# Tuning a minibinder against an FMN reductase

The target was an FMN reductase (NADPH) from Alphaproteobacteria.

Target sequence: MTEPLNLFAFSGSHSSNSKTAILIDAVVEEIARTLPIRVTSANIAPFMDNPLGQRRKDLPETARAILDGIENADLLVMGSPVYKGSYSGAFKHVIDMIEPEGLLHKPVLLCAAGGGQRHALMVEHQLRPLFGFFGAASAPIAIYASAADFTEDKITDPALQDRIRLAVKGFAQMVNTI

Starting binder: MEKTIILPDGEEATFSIEDKKPEDPDDLSSSPVYEKKDKDGNDISIYVRNFESLSSGMPRFYYVVYKNGKPVYSGLF

The two are predicted to dock like this:
Amino acid sequence: MTEPLNLFAFSGSHSSNSKTAILIDAVVEEIARTLPIRVTSANIAPFMDNPLGQRRKDLPETARAILDGIENADLLVMGSPVYKGSYSGAFKHVIDMIEPEGLLHKPVLLCAAGGGQRHALMVEHQLRPLFGFFGAASAPIAIYASAADFTEDKITDPALQDRIRLAVKGFAQMVNTI
Amino acid sequence: MEKTIILPDGEEATFSIEDKKPEDPDDLSSSPVYEKKDKDGNDISIYVRNFESLSSGMPRFYYVVYKNGKPVYSGLF
């Protein structure tokens, strides 16, 4: 049997109950309904004790495996909380260790979660250009979620649910063309 | 738990993870939860997989449908 496409889902937050993690899980679930995939997921926790500027070769094996997993995946979901109008510093720390050629042409769906709608364009002004540096094939629709979109650690806003479906449909169409 | 889906040929498939539930922390059931040939002679099989949920840290089970050994779609329970 041929293996399904490998999706790597990465969160720029260490918290298991973060809005970023909930959003990424919802995106991964929608992708699983749309494309046959296998899934690996991780967050920044393995990187939390590492000094800024630490080289990839000097990281713990668990952290190196995440970087290898991101570079070797067929598909990516990359999400970050909004800190100070941008992706988290820890997210950028992980991205800084990816090889410049490591994401070339790789399909990626971008998402972020923030406190309010003021940051809705963070995904377009911060995340998309970052992955553009690598030449990644970013999905046409990126997903932003605000705190108001959640109730009791669940996505409850119908407009966000519809946007997730629309973004994943476009992502899957892009993947099936390649 | 029992799930019924519509296969690409329009036929129903009913299956359960209870007979093939992967051991913790297994990502793939060792054998299919559903097997048949469709009306055109294609081999259809369904396997259970899992991944670790980022928001809960617990396994999230899902299924993958194969046609002639190639994955054609997946879905959730």
């Amino acid at each position: 049997m041929t293996e399904p496409l490998n999706l790597f889902a990465f969160s720029g937050s260490h918290s298991s109950n973060s809005k970023t993690a909930i959003l990424i899980d919802a995106v991964v679930e929608e992708i699983a309904r749309t494309l046959p995939i296998r899934v690996t997921s991780a967050n920044i926790a393995p990187f939390m004790d590492n000094p800024l500027g630490q080289r990839r070769k000097d990281l713990p094996e668990t952290a190196r495996a995440i970087l290898d997993g991101i570079e070797n995946a067929d598909l990516l979901v990359m999400g970050s909380p909004v800190y100070k109008g941008s992706y988290s510093g820890a997210f950028k720390h992980v991205i800084d260790m990816i090889e410049p050629e490591g994401l070339l042409h790789k399909p990626v769906l971008l998402c972020a979660a923030g406190g309010g709608q003021r940051h809705a364009l963070m995904v377009e002004h911060q995340l998309r250009p970052l992955f553009g540096f690598f030449g990644a094939a970013s999905a046409p629709i990126a997903i932003y979620a605000s705190a108001a979109d959640f109730t009791e650690d669940k996505i409850t806003d119908p407009a966000l649910q519809d946007r997730i479906r629309l973004a994943v449909k476009g992502f899957a169409q892009m993947v099936n063309t390649i | 738990m029992e799930k019924t889906i519509i296969l690409p040929d329009g036929e129903e498939a009913t299956f359960s993870i209870e007979d093939k539930k992967p051991e913790d922390p297994d990502d793939l059931s060792s054998s299919p939860v559903y097997e048949k040939k469709d009306k055109d002679g294609n081999d259809i099989s369904i396997y259970v997989r899992n991944f670790e949920s980022l928001s809960s840290g617990m396994p999230r089970f899902y299924y993958v449908v194969y046609k002639n050994g190639k994955p054609v779609y997946s879905g959730l329970f």

Every structure and outcome here is a computational prediction, and none comes from an assay.

## The target's N-terminus and nearby helices

The first mutant, F51I/S53H/Y66M, ranked far worse than the starting template. The binder's Phe51 had rested on target Val28 and Val39, Ser53 had hydrogen-bonded to target Asp25, and Tyr66 had covered target Met1. With all three replaced no reliable pose emerged, so the blame could not be divided.

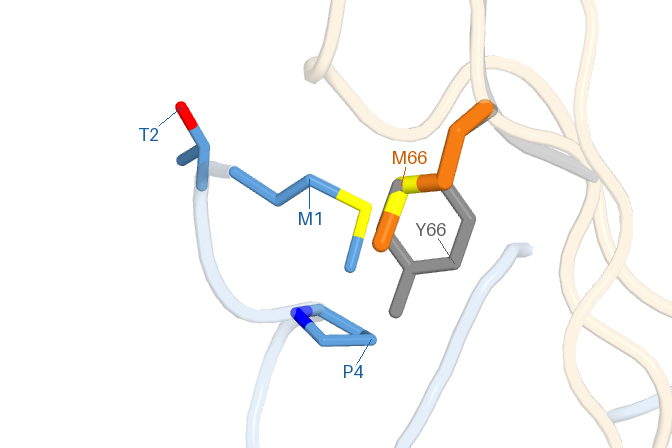
Y66M laid onto the earlier pose near target Met1, Thr2 and Pro4, with the old side chain gray, the new one orange and target residues blue. Dashes in these pictures mark polar contacts in a single prediction; the text follows the consensus of the predictions, so the two can differ.

G69Q/L76R was predicted to diminish binding sharply. Binder Gly69 had made a backbone hydrogen bond with target Thr2, and Leu76 had lain against target Glu29 and Arg33. The mutant could not be placed with confidence; perhaps the loop needed glycine's flexibility, or the new arginine sat badly beside Arg33.

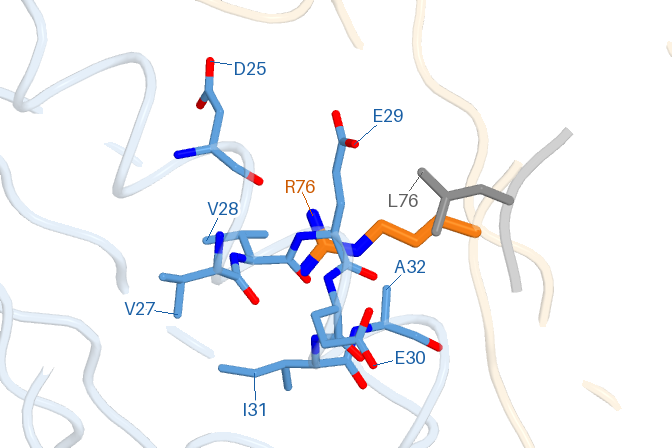
L76R laid onto the earlier pose, with target Asp25 and Val27 through Ala32.

With P8K/E52I the modelled interaction got stronger, and this mutant became the template. Binder position 8 stayed out of steady contact, and Ile52 kept the backbone hydrogen bond that Glu52 had made to target Ser41. Binder Ser55 gained a backbone bond to target Asn17. Isoleucine favors strands and may have steadied this one, although neither mutation was tested alone.

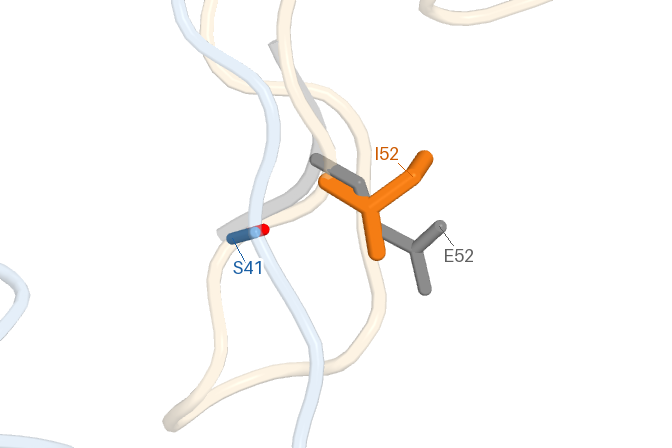
E52I beside target Ser41.

Y47F/L76E scored far below the new template. Binder Phe47 still covered target Met1, but Glu76 gave up leucine's contact with target Arg33 and brought a negative charge close to target Glu29. That repulsion was the likelier culprit, and the bond from binder Ser55 to target Asn17 also disappeared.

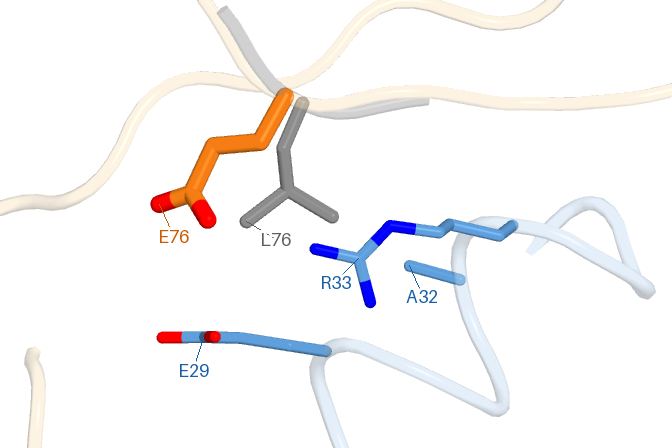
L76E with target Glu29, Ala32 and Arg33.

## Around target Asp25 and Val28

By the score, S55R/L76Y was greatly inferior. Binder Ser55 had fitted against target Ala21 and Ile22, bonding to Asp25 through both side chain and backbone. Arginine reached the backbone of target Asp153 but lost Ala21, Asn17 and the side-chain bond to Asp25. Binder Tyr76 spread over target Val28, Glu29 and Ala32, while Phe51 lost Val28. The larger residues seemed to displace better contacts than they made.

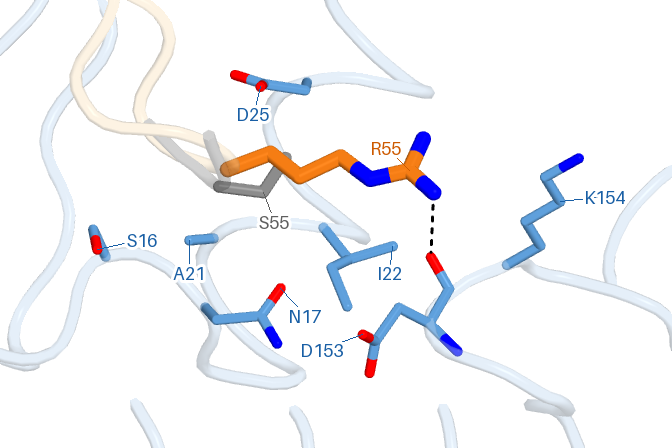
S55R among target Asn17, Ala21, Ile22, Asp25 and Asp153.

The modelled interaction weakened greatly with R49F/S55E/S74V, which had no dependable pose. Binder Arg49 had leaned on target Arg38 despite their like charges, and Ser74 had bonded to the backbone of target Ala32 and Leu35. Valine has no hydroxyl for that job, and glutamate at binder position 55 would probably have faced the acidic target Asp25.

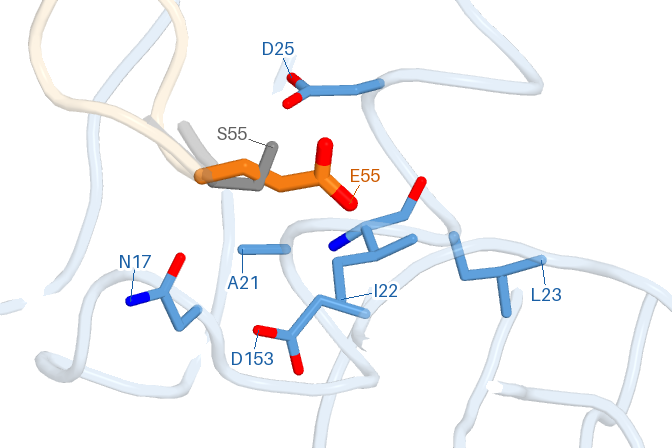
S55E laid onto the earlier pose near target Asn17, Ala21, Ile22 and Asp25.

Y47F/F51Y/Y66P also ranked far worse, with no trustworthy placement. Binder Tyr47 and Tyr66 had both touched target Met1, while Phe51 had covered target Val28 and Val39. Proline lacks the amide hydrogen used in strand pairing, so Y66P was the most plausible source of trouble.

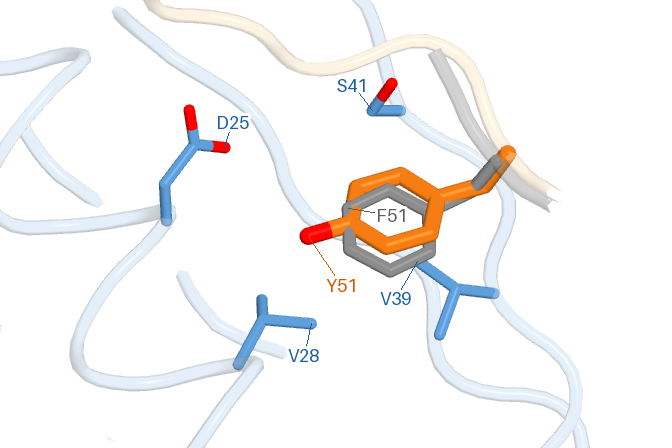
F51Y near target Asp25, Val28, Val39 and Ser41.

## The target strand from Ile37 to Ser41 and its neighbors

A large drop in binding was predicted for Y62L/V72Y/G75E. In the template, binder Tyr62 had touched target Val39 and bonded to its backbone; leucine lay instead on target Ala32 and Arg33. Binder Tyr72 found no steady partner, and Glu75 only grazed Arg33. The pose shifted, costing the binder contacts with target Thr2, Asn17 and Arg38.

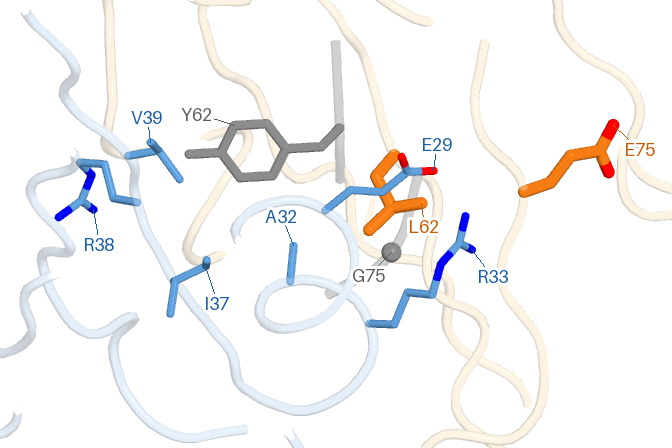
Y62L and G75E with target Glu29, Ala32, Arg33 and Ile37 through Val39.

V33I/F51L/L54P scored far below the template and gave no credible complex. Binder Val33 had made no steady contact, but Leu54 had nestled among target Ala21, Ile24, Ser41 and Ala42, with a backbone bond to Asp25. Proline would be expected to disturb both that fit and the bond, while F51L removed the neighboring aromatic ring.

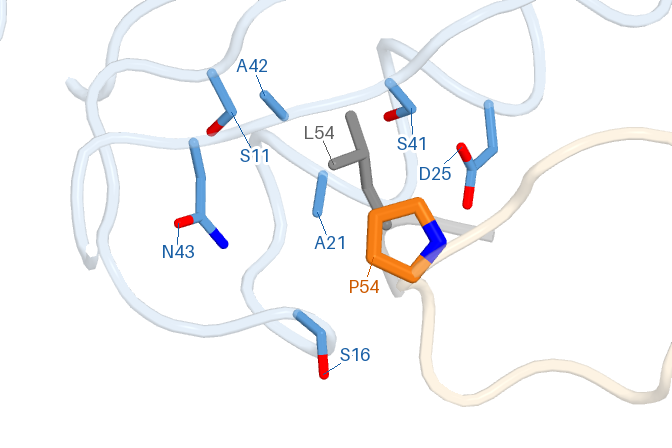
L54P with target Ser11, Ala21, Asp25, Ser41 and Ala42.

R49E/F51M/S55T was far inferior by the score. Glutamate at binder position 49 might have complemented target Arg38, and threonine kept a hydroxyl for target Asp25, but the pose became too uncertain to show either. The lost ring over target Val28 and Val39, or threonine's extra methyl group, may have mattered more.

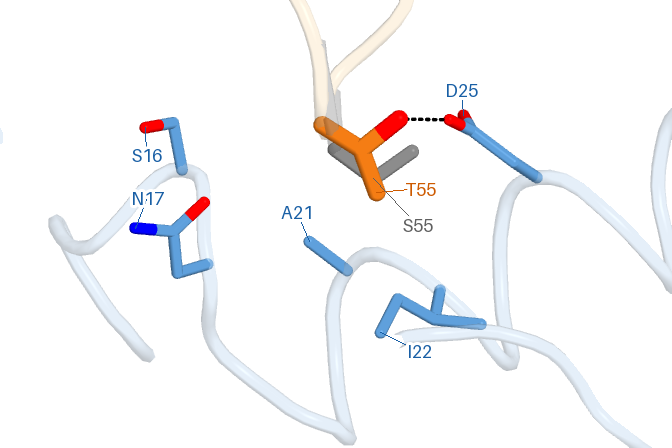
S55T near target Ser16, Asn17, Ala21, Ile22 and Asp25.

R60E/Y62L/Y73R ranked about level with the template, which was retained. Binder position 60 lost its salt bridge to target Glu29, Leu62 touched target Ile37 in place of Val39, and Arg73 merely brushed target Pro36, as the tyrosine had. Binder Ser74 gained contact with Pro36, and Ser55 lost target Asn17. Apparently neither the salt bridge nor the Tyr62 hydroxyl was indispensable.

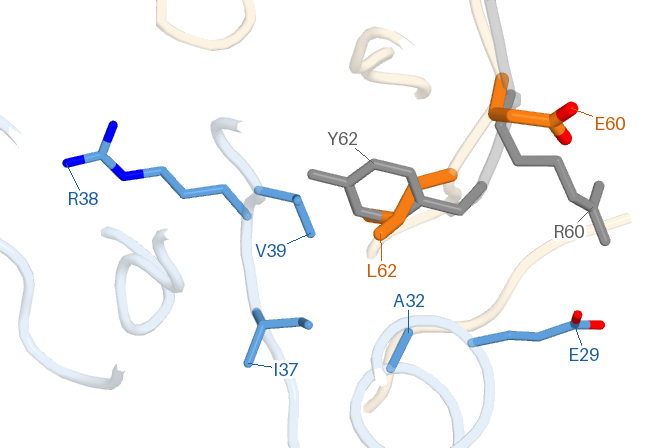
Y62L and R60E with target Glu29, Ala32 and Ile37 through Val39.

For R49F/F51L/S53D, the modelled interaction was much weaker and no pose was convincing. Binder Ser53 had hydrogen-bonded to target Asp25, which an aspartate would more likely repel. The side chains resting on target Arg38, Val28 and Val39 changed too, so charge was only one possible cause.

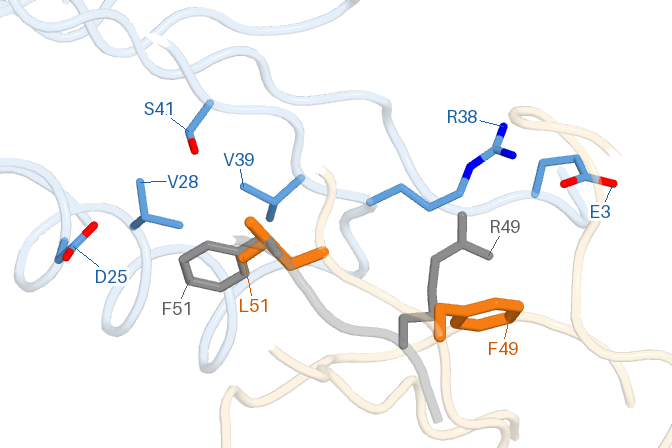
F51L and R49F with target Glu3, Asp25, Val28, Arg38, Val39 and Ser41.

F51I/Y62I/L76Q was predicted to diminish binding severely, again without a reliable pose. It removed both binder rings that had touched target Val39 and put a polar residue where leucine had met target Glu29 and Arg33. The combined loss of nonpolar surface may have been too great.

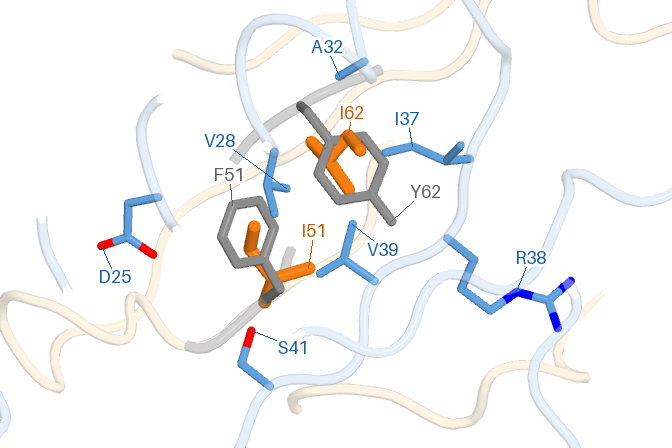
Y62I and F51I near target Val28, Ala32 and Ile37 through Val39.

R49S/F77Q ranked worse. Binder Ser49 no longer reached target Arg38, and position 77 had no steady contact before or after. The binder picked up contacts with target Pro4 and Ala32 but lost those with Val28, Asn17 and Thr2. Arginine's long side chain may have helped seat the binder despite the nearby positive charge.

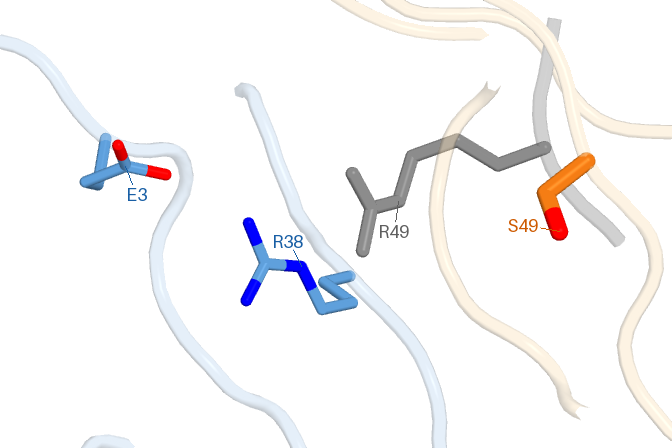
R49S with target Glu3 and Arg38.

## The helix face from target Ala21 to Arg33

I52R/R60W/G75S scored well below the template, a large loss. Binder Arg52 preserved the backbone bond to target Ser41, Trp60 traded the salt bridge for packing on target Asp25 and Glu29, and Ser75 barely reached target Ala32 and Arg33. Contacts with target Arg38 and Asn17 vanished, though binder Tyr62 gained a bond to target Ile37. Since the bridge had been dispensable earlier, tryptophan's bulk or the loss of Ile52 seemed a better explanation.

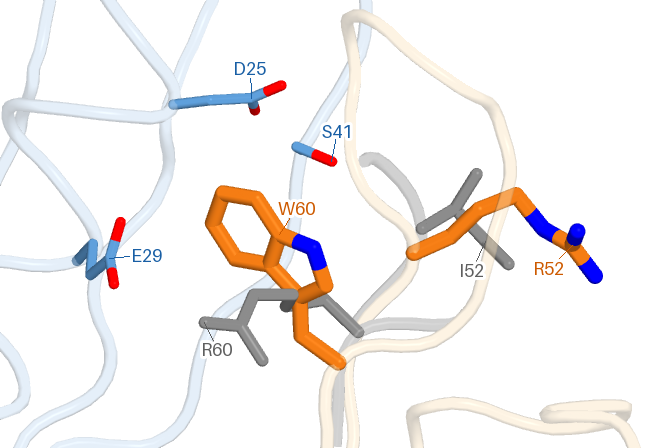
R60W and I52R with target Asp25, Glu29 and Ser41.

S55K/Y62S weakened the modelled interaction. Binder Lys55 kept the backbone bonds to target Asn17 and Asp25 and reached Asp153, but like arginine it lost Ala21 and the side-chain bond to Asp25. Binder Ser62 made no steady contact, and Phe51 slipped off target Val28. New contacts from binder Leu54 to target Ala9 and Ser11 evidently did not compensate.

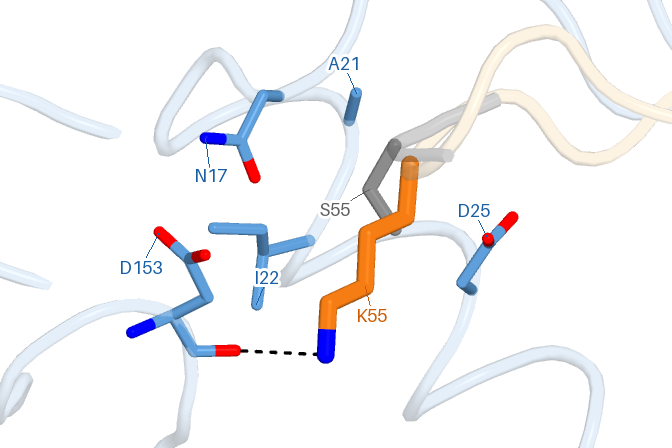
S55K among target Asn17, Ala21, Ile22, Asp25 and Asp153.

F51Y/Y62L/L76P was superior by the score and became the template. Binder Tyr51 kept an aromatic ring on target Val28 and Val39, Leu62 moved to target Ala32, and Pro76 retained the contacts with target Glu29 and Arg33. Binder Arg60 added a salt bridge to target Asp25, and Arg49 reached target Pro4. F51Y and Y62L had each appeared in much poorer mutants, so their effect probably depended on the accompanying mutations.

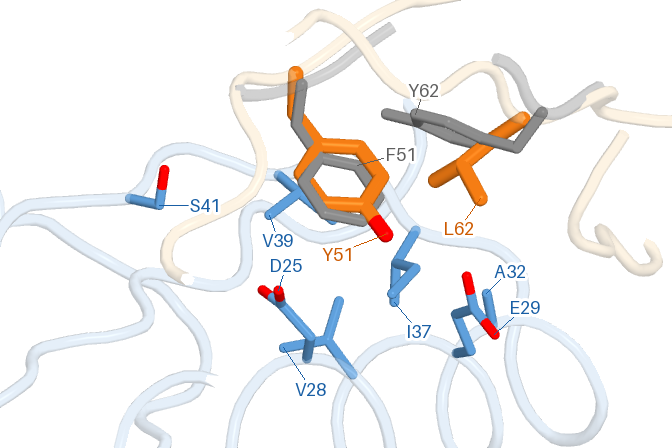
F51Y and Y62L with target Asp25, Val28, Glu29, Ala32, Ile37, Val39 and Ser41.

## The rim of the interface

D26P/D27L/N50K was predicted to boost binding and was carried forward. Binder positions 26 and 27 had no steady target contact before or after, and Lys50 only skimmed target Val39, as asparagine had. Binder Ser74 gained contact with target Pro36, but the contacts did little to explain the improvement.

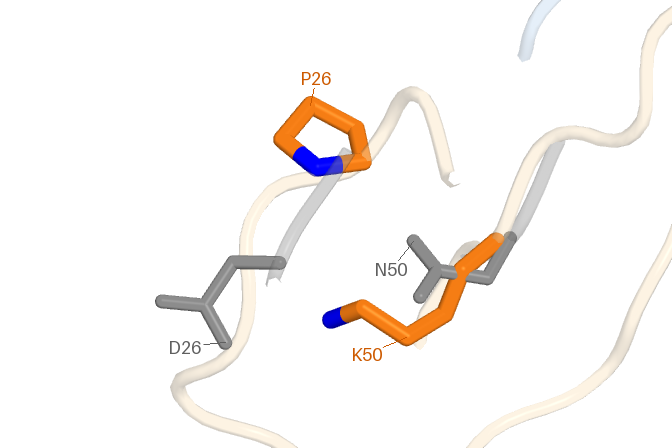
N50K and D26P, with no target residue near enough to be drawn.

## What the target wants

That mutant was the best overall. It carried P8K/D26P/D27L/N50K/F51Y/E52I/Y62L/L76P, ranked far better than the start and had a confidently predicted interface.

Final binder: MEKTIILKDGEEATFSIEDKKPEDPPLLSSSPVYEKKDKDGNDISIYVRKYISLSSGMPRFLYVVYKNGKPVYSGPF

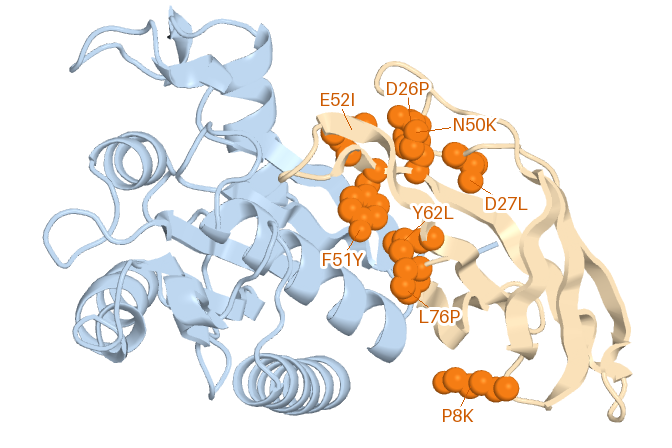
The final complex, with the target pale blue, the binder pale orange and side chains that differ from the start as orange spheres.

The predictions favored a core at binder positions 51 to 55: an aromatic ring at 51 over target Val28 and Val39, a backbone bond from 52 to target Ser41, leucine at 54 beside target Ala21 and Ile24, and small hydroxyl-bearing serines at 53 and 55 for target Asp25.

Around this core, the best model used binder Arg60 against target Asp25 and Glu29, Arg49 against Glu3 and Arg38, and Ser74 against the backbone of Ala32, Leu35 and Ile37. Modest nonpolar side chains at binder positions 62 and 76 suited the helix bearing target Ala32 and Arg33. Binder Tyr47, Tyr66, Gly69 and Pro71 held the target's N-terminus.

The predictions disfavored acids at binder positions 53, 55 and 76, long side chains at 55, nonaromatic residues at 51, and proline at 54 or 66. Every mutant combined several mutations, so these preferences remained inferences.